Designing an antibody against a winged helix-turn-helix protein

The target is a winged helix-turn-helix transcriptional regulator from an unclassified member of the Candidatus Naiadarchaeales, and the chain shown may be one domain of it. Proteins with this fold typically bind DNA.

Target sequence: MKASELLEIIGDKYSAEILRVLHRRELNAIDIIRNTKIPPGVVYRKIHTLKNAGLIEIAGRPLTSANKRIWVFKSTIKASHIYYDGAKLKITIEKISGQKLSFED

The binder is an antibody Fv, made of a heavy-chain and a light-chain variable domain. Residues are numbered sequentially along each chain, not by an antibody scheme.

Starting binder, heavy chain then light chain: VH: QVQLVQSGAEVKKPGSSVKVSCKASGGTFSNSTISWVRQAPGQGLEWMGRINLIVDTTNYAQKFQGRVTITADKSTSTAYMELSSLRSEDTAVYYCARLLLSLDEEDGLSIYWGQGTLVTVSS VL: DIQMTQSPSSVSASVGDRVTITCRASQGIDYFEAWYQQTPGKAPKLLIYAVDILSSGVPSRFSGSGSGTDFTLTISSLQPEDFATYYCQQEDGSGATFGPGTKVDIK

Predicted complex (target, then binder):
Amino acid sequence: MKASELLEIIGDKYSAEILRVLHRRELNAIDIIRNTKIPPGVVYRKIHTLKNAGLIEIAGRPLTSANKRIWVFKSTIKASHIYYDGAKLKITIEKISGQKLSFED
Amino acid sequence: QVQLVQSGAEVKKPGSSVKVSCKASGGTFSNSTISWVRQAPGQGLEWMGRINLIVDTTNYAQKFQGRVTITADKSTSTAYMELSSLRSEDTAVYYCARLLLSLDEEDGLSIYWGQGTLVTVSS
Amino acid sequence: DIQMTQSPSSVSASVGDRVTITCRASQGIDYFEAWYQQTPGKAPKLLIYAVDILSSGVPSRFSGSGSGTDFTLTISSLQPEDFATYYCQQEDGSGATFGPGTKVDIK
Repeated sequence: MKASELLEIIGDKYSAEILRVLHRRELNAIDIIRNTKIPPGVVYRKIHTLKNAGLIEIAGRPLTSANKRIWVFKSTIKASHIYYDGAKLKITIEKISGQKLSFED
Repeated sequence: QVQLVQSGAEVKKPGSSVKVSCKASGGTFSNSTISWVRQAPGQGLEWMGRINLIVDTTNYAQKFQGRVTITADKSTSTAYMELSSLRSEDTAVYYCARLLLSLDEEDGLSIYWGQGTLVTVSS
Repeated sequence: DIQMTQSPSSVSASVGDRVTITCRASQGIDYFEAWYQQTPGKAPKLLIYAVDILSSGVPSRFSGSGSGTDFTLTISSLQPEDFATYYCQQEDGSGATFGPGTKVDIK
């Protein structure tokens, strides 16, 4: 993944709101909608984008009272550092696990 | 099992109002978005508006703003669409559609449709 | 409100043909996009949501793609049950819009 592609994902206003609410709490999709007021279809799309980029992951699949398993999500990100000096775009992702990933264009 | 059952067909005079009901069964009603979509004879689908029961908000298409009211009664799991100041061009089949979001391995998103309600506006 | 166009408005095709339908939004969207199939006298049926995800029970000959303002539905090998009208839909934070539809007729 290019640094510019990652910047577009993190810079999206809805994705940023979802990451913000997941920073402190593990939430299912309904609770993400309640905490962000983002339309359900948009939340679904952004969750899949963020999961595919590795910025969120499934924390669990608890059984509901309707006897169905639902996904509960958590953020994987502790911090991101964006550097641009006019010639180079570099993004470093620090994971909650302690892993660091670097992307440079 | 998720079902949407709409009220029966209606014949209305110009200038009157119609209120179509959509009773939902299955799933948790308050975790739904209910949209209203109409289709005039031989025409395409036209989105009218929605009620998002998760956050209790409504949105209407600009064309219908001021004439349409969408409400819900959570105690009866029923959504309503009321269209006022009816004209002959409002003759259409009116559908309700329910969006349920499920992020599990089987199905991430489902949309269920009512059977449609024919509203005929004639003098 | 976002405006939607579809191309073509209709197509005559034979069983086994590849059919491609395009949808264009008046402004860039990256929120929610879906494709619906409708046969006469019936409610629409969801085929594809979130650009490229097949709804449960939809045959794999259907596929979706696109980004920004341009979205495509493809039927790789047309079957007799696929003669219908197809609608794209998109949603942003303020509402939703259907495209005008594309009728796929038997040749």

The site has two characters. One is greasy: A29, I30, I33, P40, V42, Y44 and I47 on or beside the helices, with I70, W71 and F73 nearby. The other is basic: K13, R34, K37, R45, K46, R61, K68 and R69. In the starting model, heavy-chain CDR-H3 lies across P40, Y44 and W71, CDR-H2 covers I30 and I33, and the light chain reaches Y14 and G41.

Nothing here is measured: the structures are models, and each statement about binding rests on a computed estimate of the interface. Each variant is built on the current lead, the best design so far, and compared with it.

1. The first variant carries two heavy-chain changes in CDR-H3, L101M and E105Q. In the lead, L101 packs against target Y44, while E105 only grazes R61 and W71. The thing to know about this pair is that it is predicted to leave the interaction with the target about where it was, so the lead stays. M101 now reaches I30, I33, P40 and Y44, and Q105 forms a backbone hydrogen bond to W71. Methionine is as greasy as leucine, which may be why the swap is tolerated, but the two changes are not separated.

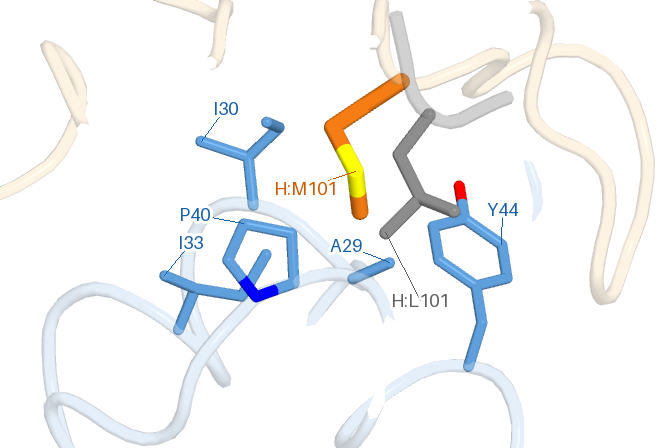
Heavy-chain L101M beside target residues A29, I30, I33, P40 and Y44, with the old side chain gray, the new one orange and the target blue. In every panel, a dashed line is a polar contact in that particular model; the text goes by what most predictions agree on, which may be fewer bonds.

2. Next come two light-chain changes, F32N in CDR-L1 and E91I in CDR-L3. F32 lies against target G41, and E91 makes slight contact with P39. Modelled in complex with the target, this variant is seemingly a much weaker binder, and the current lead is kept. Neither new residue can be placed reliably, so there are no new contacts to read. Trading an aromatic ring for a small polar group probably costs packing at G41, though E91I may share the blame.

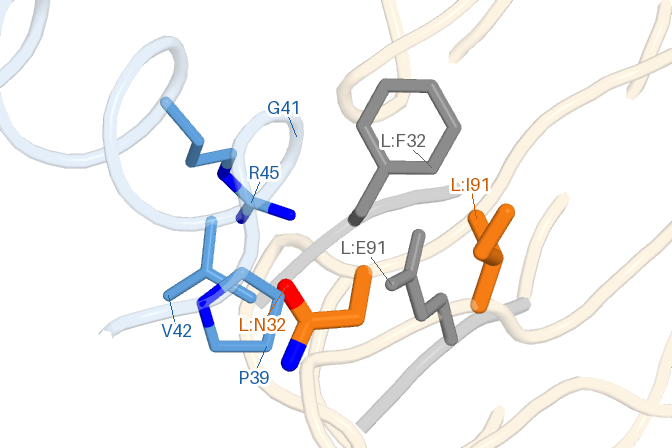
Light-chain F32N and E91I near target residues P39, G41, V42 and R45.

3. This variant changes two neighbors in heavy-chain CDR-H3, L103M and D104M. L103 pairs backbone to backbone with target W71, and D104 sits lightly near R61, R69 and W71. Entered in a notebook, the predicted verdict would read "neutral for binding", and the lead does not change. M103 touches I70 and W71 only lightly, and M104 does the same with R69 and I70. The contacts do not explain why losing a hydrogen bond and a negative charge appears to cost so little.

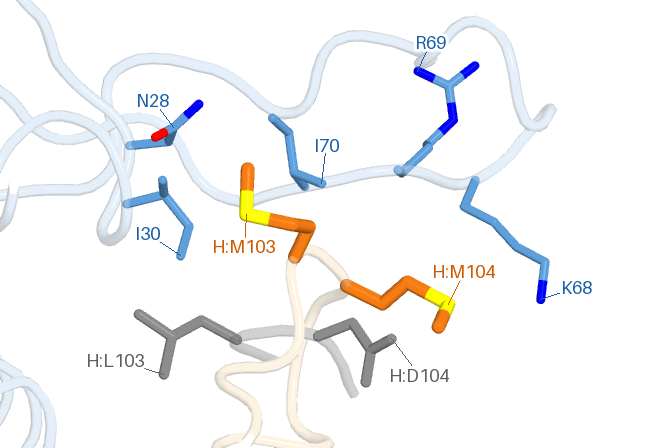
Heavy-chain L103M and D104M near target residues N28, I30, K68, R69 and I70.

4. Here heavy-chain L101Q is joined by light-chain G93L. L101 packs on target Y44, and G93, in CDR-L3, brushes Y14 and P39. In the event of these two changes, affinity for the target will probably decrease, so the variant is set aside. The model gives no dependable position for either new side chain. A polar glutamine is a poor match for the greasy surface around Y44, which may account for part of the loss; the share due to G93L is unknown.

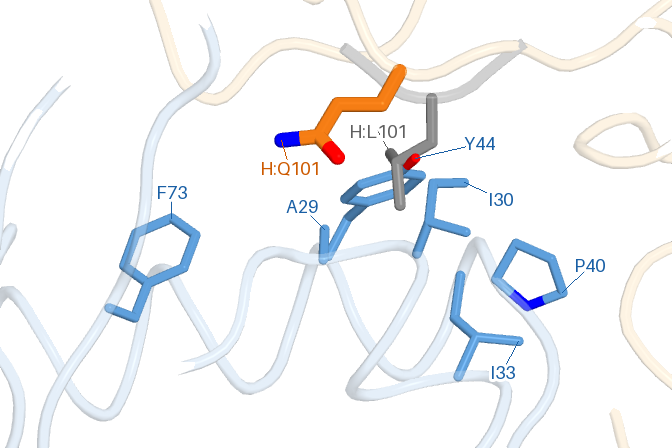
Heavy-chain L101Q near target residues A29, I30, I33, P40, Y44 and F73.

5. Two light-chain changes follow, D30N in CDR-L1 and I53T in CDR-L2. D30 sits at the edge of target K46, and I53 has no lasting contact with the target. Here's my read on the pair: probably a gain in affinity, and a clear one, so this variant becomes the current lead. N30 now lies close to D12 as well as K46, while T53 still touches nothing steadily. Removing a negative charge near the acidic D12 may ease repulsion, but the pair was never split.

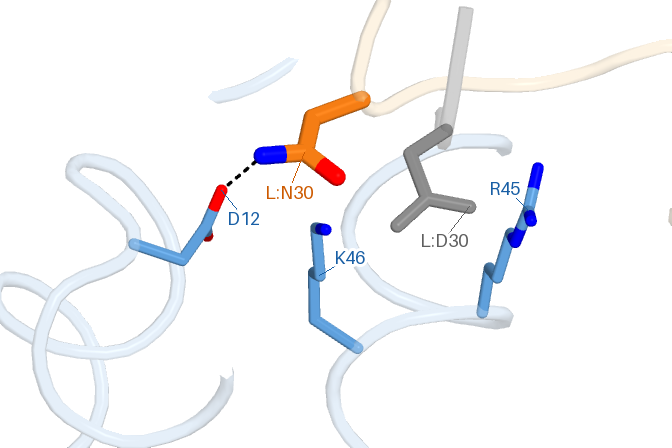
Light-chain D30N near target residues D12, R45 and K46.

6. Light-chain F32N returns on the new lead, this time with E91K. As before, F32 packs on target G41 and E91 just reaches P39. The model suggests that these changes leave affinity for the target far lower than before, and the lead stands. Again neither new residue has a trustworthy placement. F32N now appears with two different partners and a similar outcome, which points toward the lost aromatic ring, although position 91 changes both times.

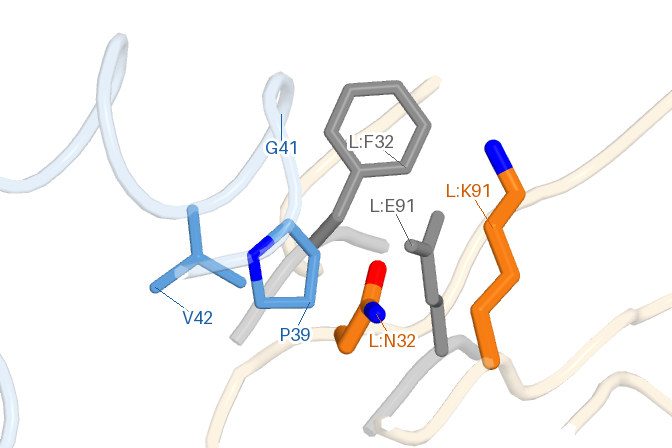
Light-chain F32N and E91K near target residues P39, G41 and V42.

7. This variant combines heavy-chain T33A in CDR-H1 with light-chain D92W in CDR-L3. T33 lightly touches target P40, and D92 lightly touches P39. The thing to know about this combination is that it is predicted to weaken the interaction with the target severely, so it is not carried forward. Neither replacement is placed with confidence. Tryptophan is far larger than aspartate and may not fit beside P39, but that is a guess, and T33A cannot be cleared.

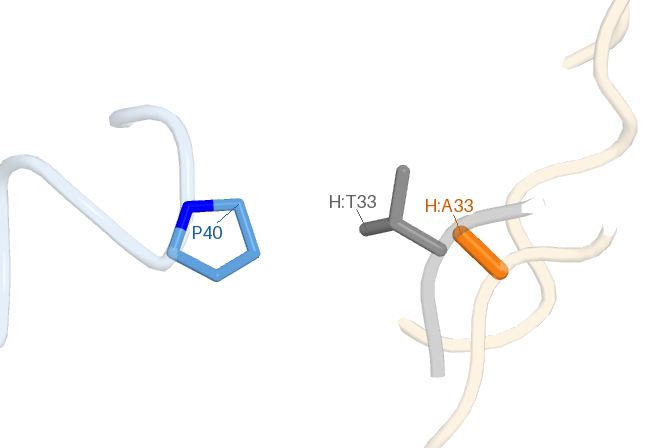
Heavy-chain T33A near target residue P40.

8. Heavy-chain L103Y is paired with light-chain Y31F. In the current lead, L103 packs on target A29, Y44, I47, H48 and W71 and also pairs with W71 through the backbone, while Y31 packs on V42. Modelled in complex with the target, this variant is seemingly a weaker binder, and the lead remains. Y103 keeps only slight contact with R69, I70 and W71, whereas F31 gains a backbone hydrogen bond to R45. Tyrosine is probably too large and too polar to replace leucine among those greasy neighbors.

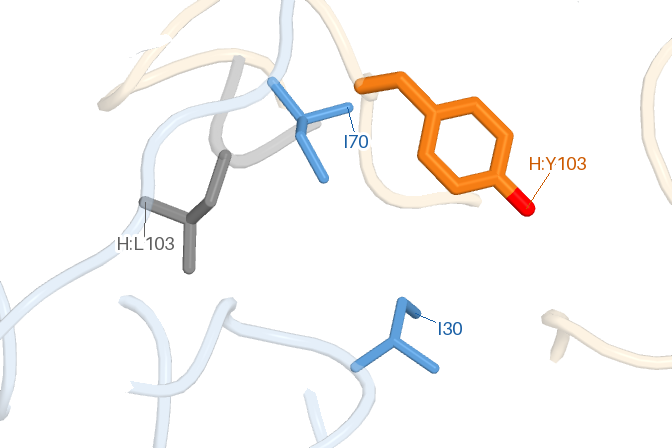
Heavy-chain L103Y near target residues I30 and I70.

9. Now a single change, heavy-chain G108L in CDR-H3. G108 makes only light contact with target Y44. The predicted verdict is "destabilizing for binding", and the current lead is unchanged. L108 touches Y44 no more than glycine did, even though E105 picks up a salt bridge with R61. Glycine allows backbone shapes that leucine resists, so the likely cost is strain in the loop.

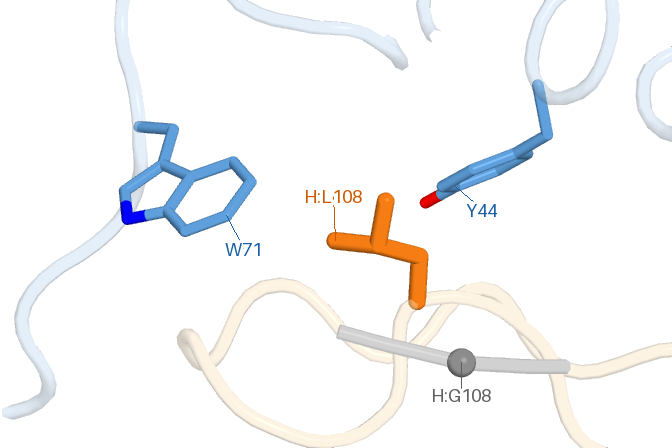
Heavy-chain G108L near target residues Y44 and W71.

10. Another single change, light-chain V51L in CDR-L2. V51 only skims target R45. In the event of V51L, affinity for the target will probably increase, by a plain margin, and this variant becomes the current lead. L51 packs properly on R45, and neighboring A50 now packs on Y44. Leucine is slightly longer than valine, which may be enough to cover the nonpolar part of the arginine side chain.

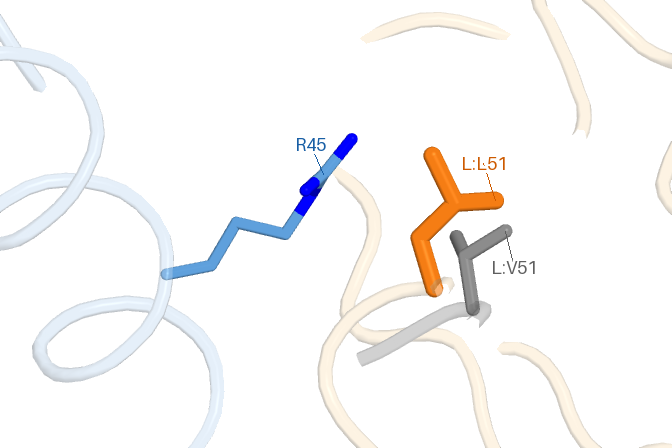
Light-chain V51L near target residue R45.

11. Two heavy-chain CDR-H3 changes come together, L99M and L101Y. L99 has light contact with target P40 and G41, and L101 packs on P40 and Y44. Here's my read on the pair: probably a large loss in affinity, so the lead is kept. M99 loses steady contact. Y101 holds P40 and Y44 and adds G41, but L103 lets go of W71 and F73, and A50 lets go of Y44. The bulk of tyrosine may displace its neighbors, though L99M could contribute.

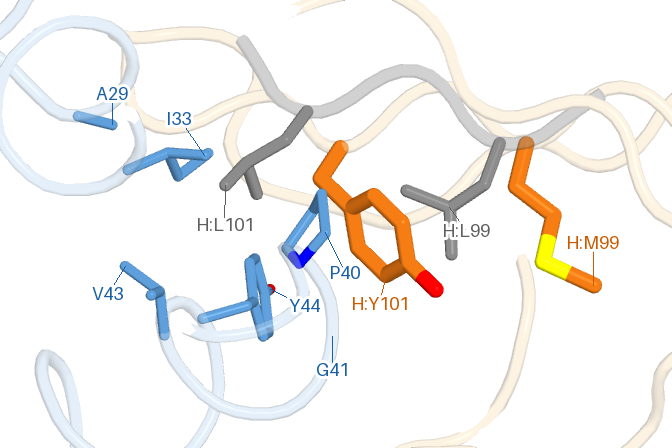
Heavy-chain L101Y and L99M near target residues A29, I33, P40, G41, V43 and Y44.

12. This variant holds heavy-chain I54V in CDR-H2 and L109F in CDR-H3. I54 packs on target I30 and I33, and L109 packs on Y44. The model suggests that the two changes leave affinity for the target much lower than before, and the lead stays put. V54 keeps I33 but loses I30, while F109 still packs on Y44. N52 gains P40, and L101 and L103 gain I30, but L103 gives up A29, Y44 and I47. The shorter valine may explain the lost reach; the two effects cannot be told apart.

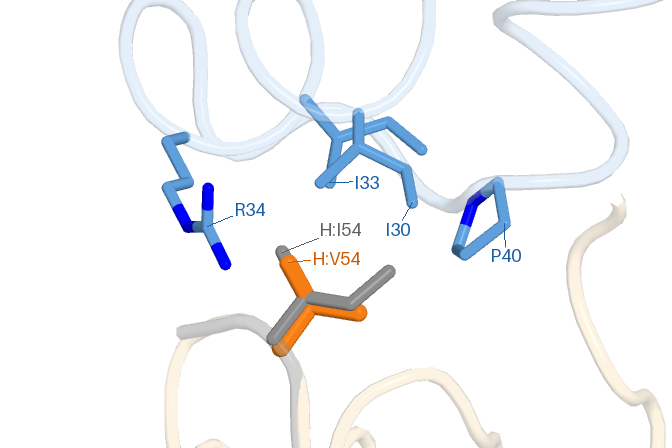
Heavy-chain I54V near target residues I30, I33, R34 and P40.

13. Heavy-chain L101I arrives with light-chain G93D. L101 packs on target P40 and Y44, and G93 only brushes Y14 and P39. The thing to know about this pair is that it is predicted to strengthen the interaction with the target, clearly, and it becomes the current lead. I101 keeps the same two contacts. D93 forms a salt bridge with K13, hydrogen-bonds to Y14 through its backbone and in a second bond, and packs on Y14 and P39. Some contacts by V55, A50 and L51 are lost. A negative charge facing K13 is the likeliest help, but L101I is not excluded.

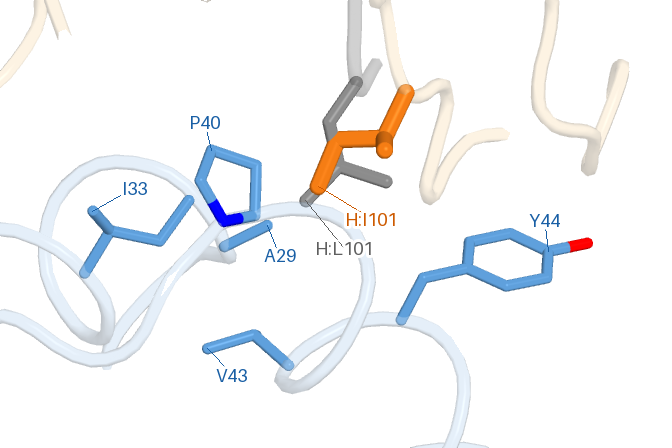
Heavy-chain L101I near target residues A29, I33, P40, V43 and Y44.

14. Next are heavy-chain S110Q and light-chain F32G. S110 has no steady contact with the target, and F32 packs on G41 and V42. Modelled in complex with the target, this variant is seemingly a far weaker binder, and the lead holds. Q110 also touches nothing steadily, while G32 barely meets V42 and R45. L103 shifts toward N28 and I30, leaving A29, Y44 and I47. Glycine has no side chain to replace the lost ring, a plausible main cause, with S110Q not ruled out.

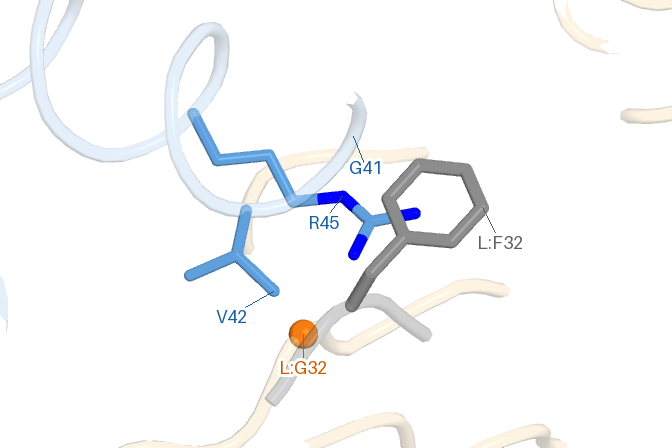
Light-chain F32G near target residues G41, V42 and R45.

15. Two heavy-chain changes follow, N31D in CDR-H1 and S102N in CDR-H3. N31 packs on target I30, and S102 lightly touches Y44. The predicted verdict is "destabilizing for binding", so the current lead is retained. D31 keeps I30 and adds a salt bridge with R34, but N102 has no steady contact. E105 loses its hydrogen bonds to R69 and W71, and D107 loses its bond to Y44. One new charge pair probably does not repay those losses.

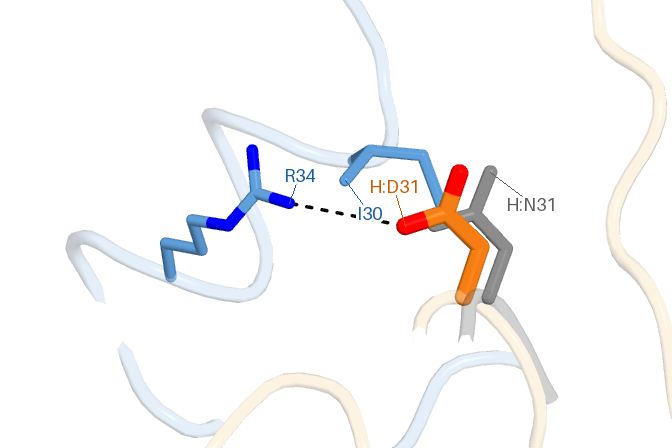
Heavy-chain N31D near target residues I30 and R34.

16. A single change in heavy-chain CDR-H3, D104E. D104 packs on target I70. In the event of D104E, affinity for the target will probably stay put, and so does the lead. E104 forms a salt bridge with K68 and a backbone hydrogen bond to W71, yet L103 loses Y44, I47 and H48. The longer acid reaches a lysine, and the gain may simply cancel against the lost greasy packing.

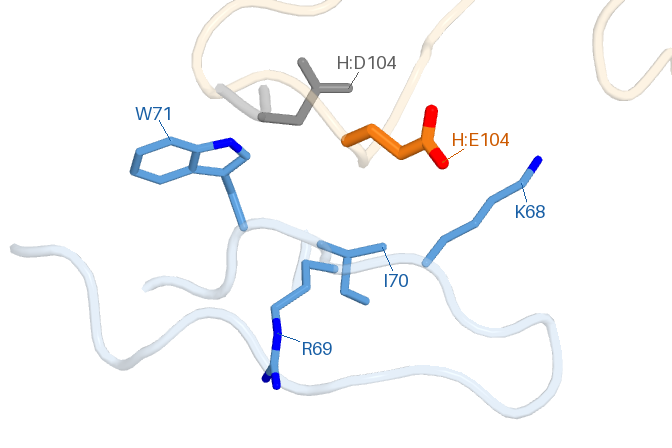
Heavy-chain D104E near target residues K68, R69, I70 and W71.

17. Light-chain L51Y is tried alone. L51 now makes only light contact with target R45. Here's my read on L51Y: probably a loss in affinity, so the lead is not replaced. Y51 packs more fully on R45, but D104 loses I70, E105 loses its hydrogen bond to W71, and D107 loses its bond to Y44. The larger ring may disturb the fit elsewhere, so more contact at one position does not guarantee a better interface.

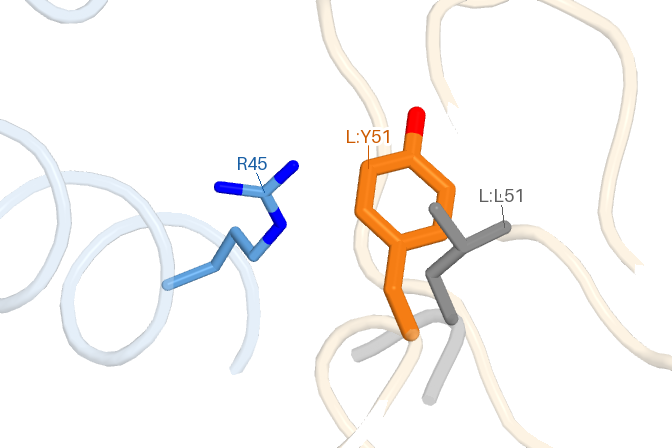
Light-chain L51Y near target residue R45.

The best design overall is the lead set by variant 13. It carries light-chain D30N, I53T, V51L and G93D with heavy-chain L101I, and is predicted to bind far better than the starting design.

Final binder, heavy chain then light chain: VH: QVQLVQSGAEVKKPGSSVKVSCKASGGTFSNSTISWVRQAPGQGLEWMGRINLIVDTTNYAQKFQGRVTITADKSTSTAYMELSSLRSEDTAVYYCARLLISLDEEDGLSIYWGQGTLVTVSS VL: DIQMTQSPSSVSASVGDRVTITCRASQGINYFEAWYQQTPGKAPKLLIYALDTLSSGVPSRFSGSGSGTDFTLTISSLQPEDFATYYCQQEDDSGATFGPGTKVDIK

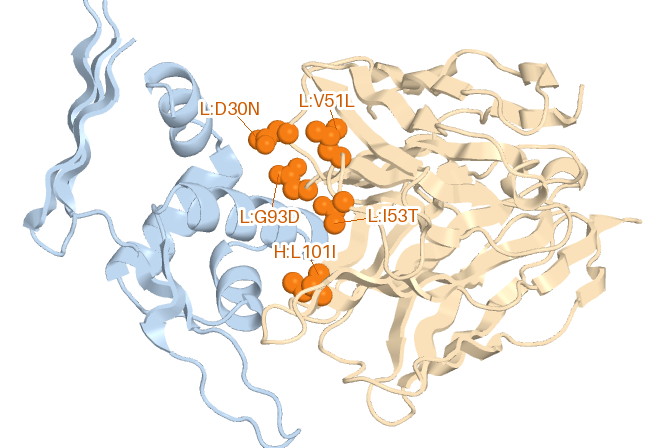
The whole final complex, with the target pale blue, the binder pale orange and the side chains that differ from the start shown as orange spheres.

What does this target want from a binder? The predictions favor a greasy heavy-chain core. At 103, leucine spans A29, Y44, I47, H48, W71 and F73; methionine seems tolerated, while tyrosine appears in a losing pair. At 101, facing P40 and Y44, aliphatic side chains or methionine look suitable, while glutamine and tyrosine both appear in losing pairs. At 54, isoleucine covers I30 and I33, and valine may be too short.

Around that core, acids suit the basic rim. In the final model, heavy-chain E105 pairs with R61, E106 with K68, and light-chain E33 with R45. Light-chain D93 reaches K13 and Y14 and came in with a predicted gain, though alongside L101I. Charge alone is not enough: N31D gains a salt bridge in a losing pair, and D104E gains one without predicted benefit.

On the light chain, the predictions favor an aromatic ring at 32 against G41 and V42, since every replacement tried there falls in a much weaker variant, always with a companion change. Leucine is preferred at 51 over both valine and tyrosine, and these were single changes. Asparagine at 30, near D12, looks favorable but was tested only with I53T. Things to avoid are a side chain at heavy-chain G108, where leucine alone is predicted to hurt, polar groups facing the greasy patch, and oversized rings where a compact aliphatic side chain already fits.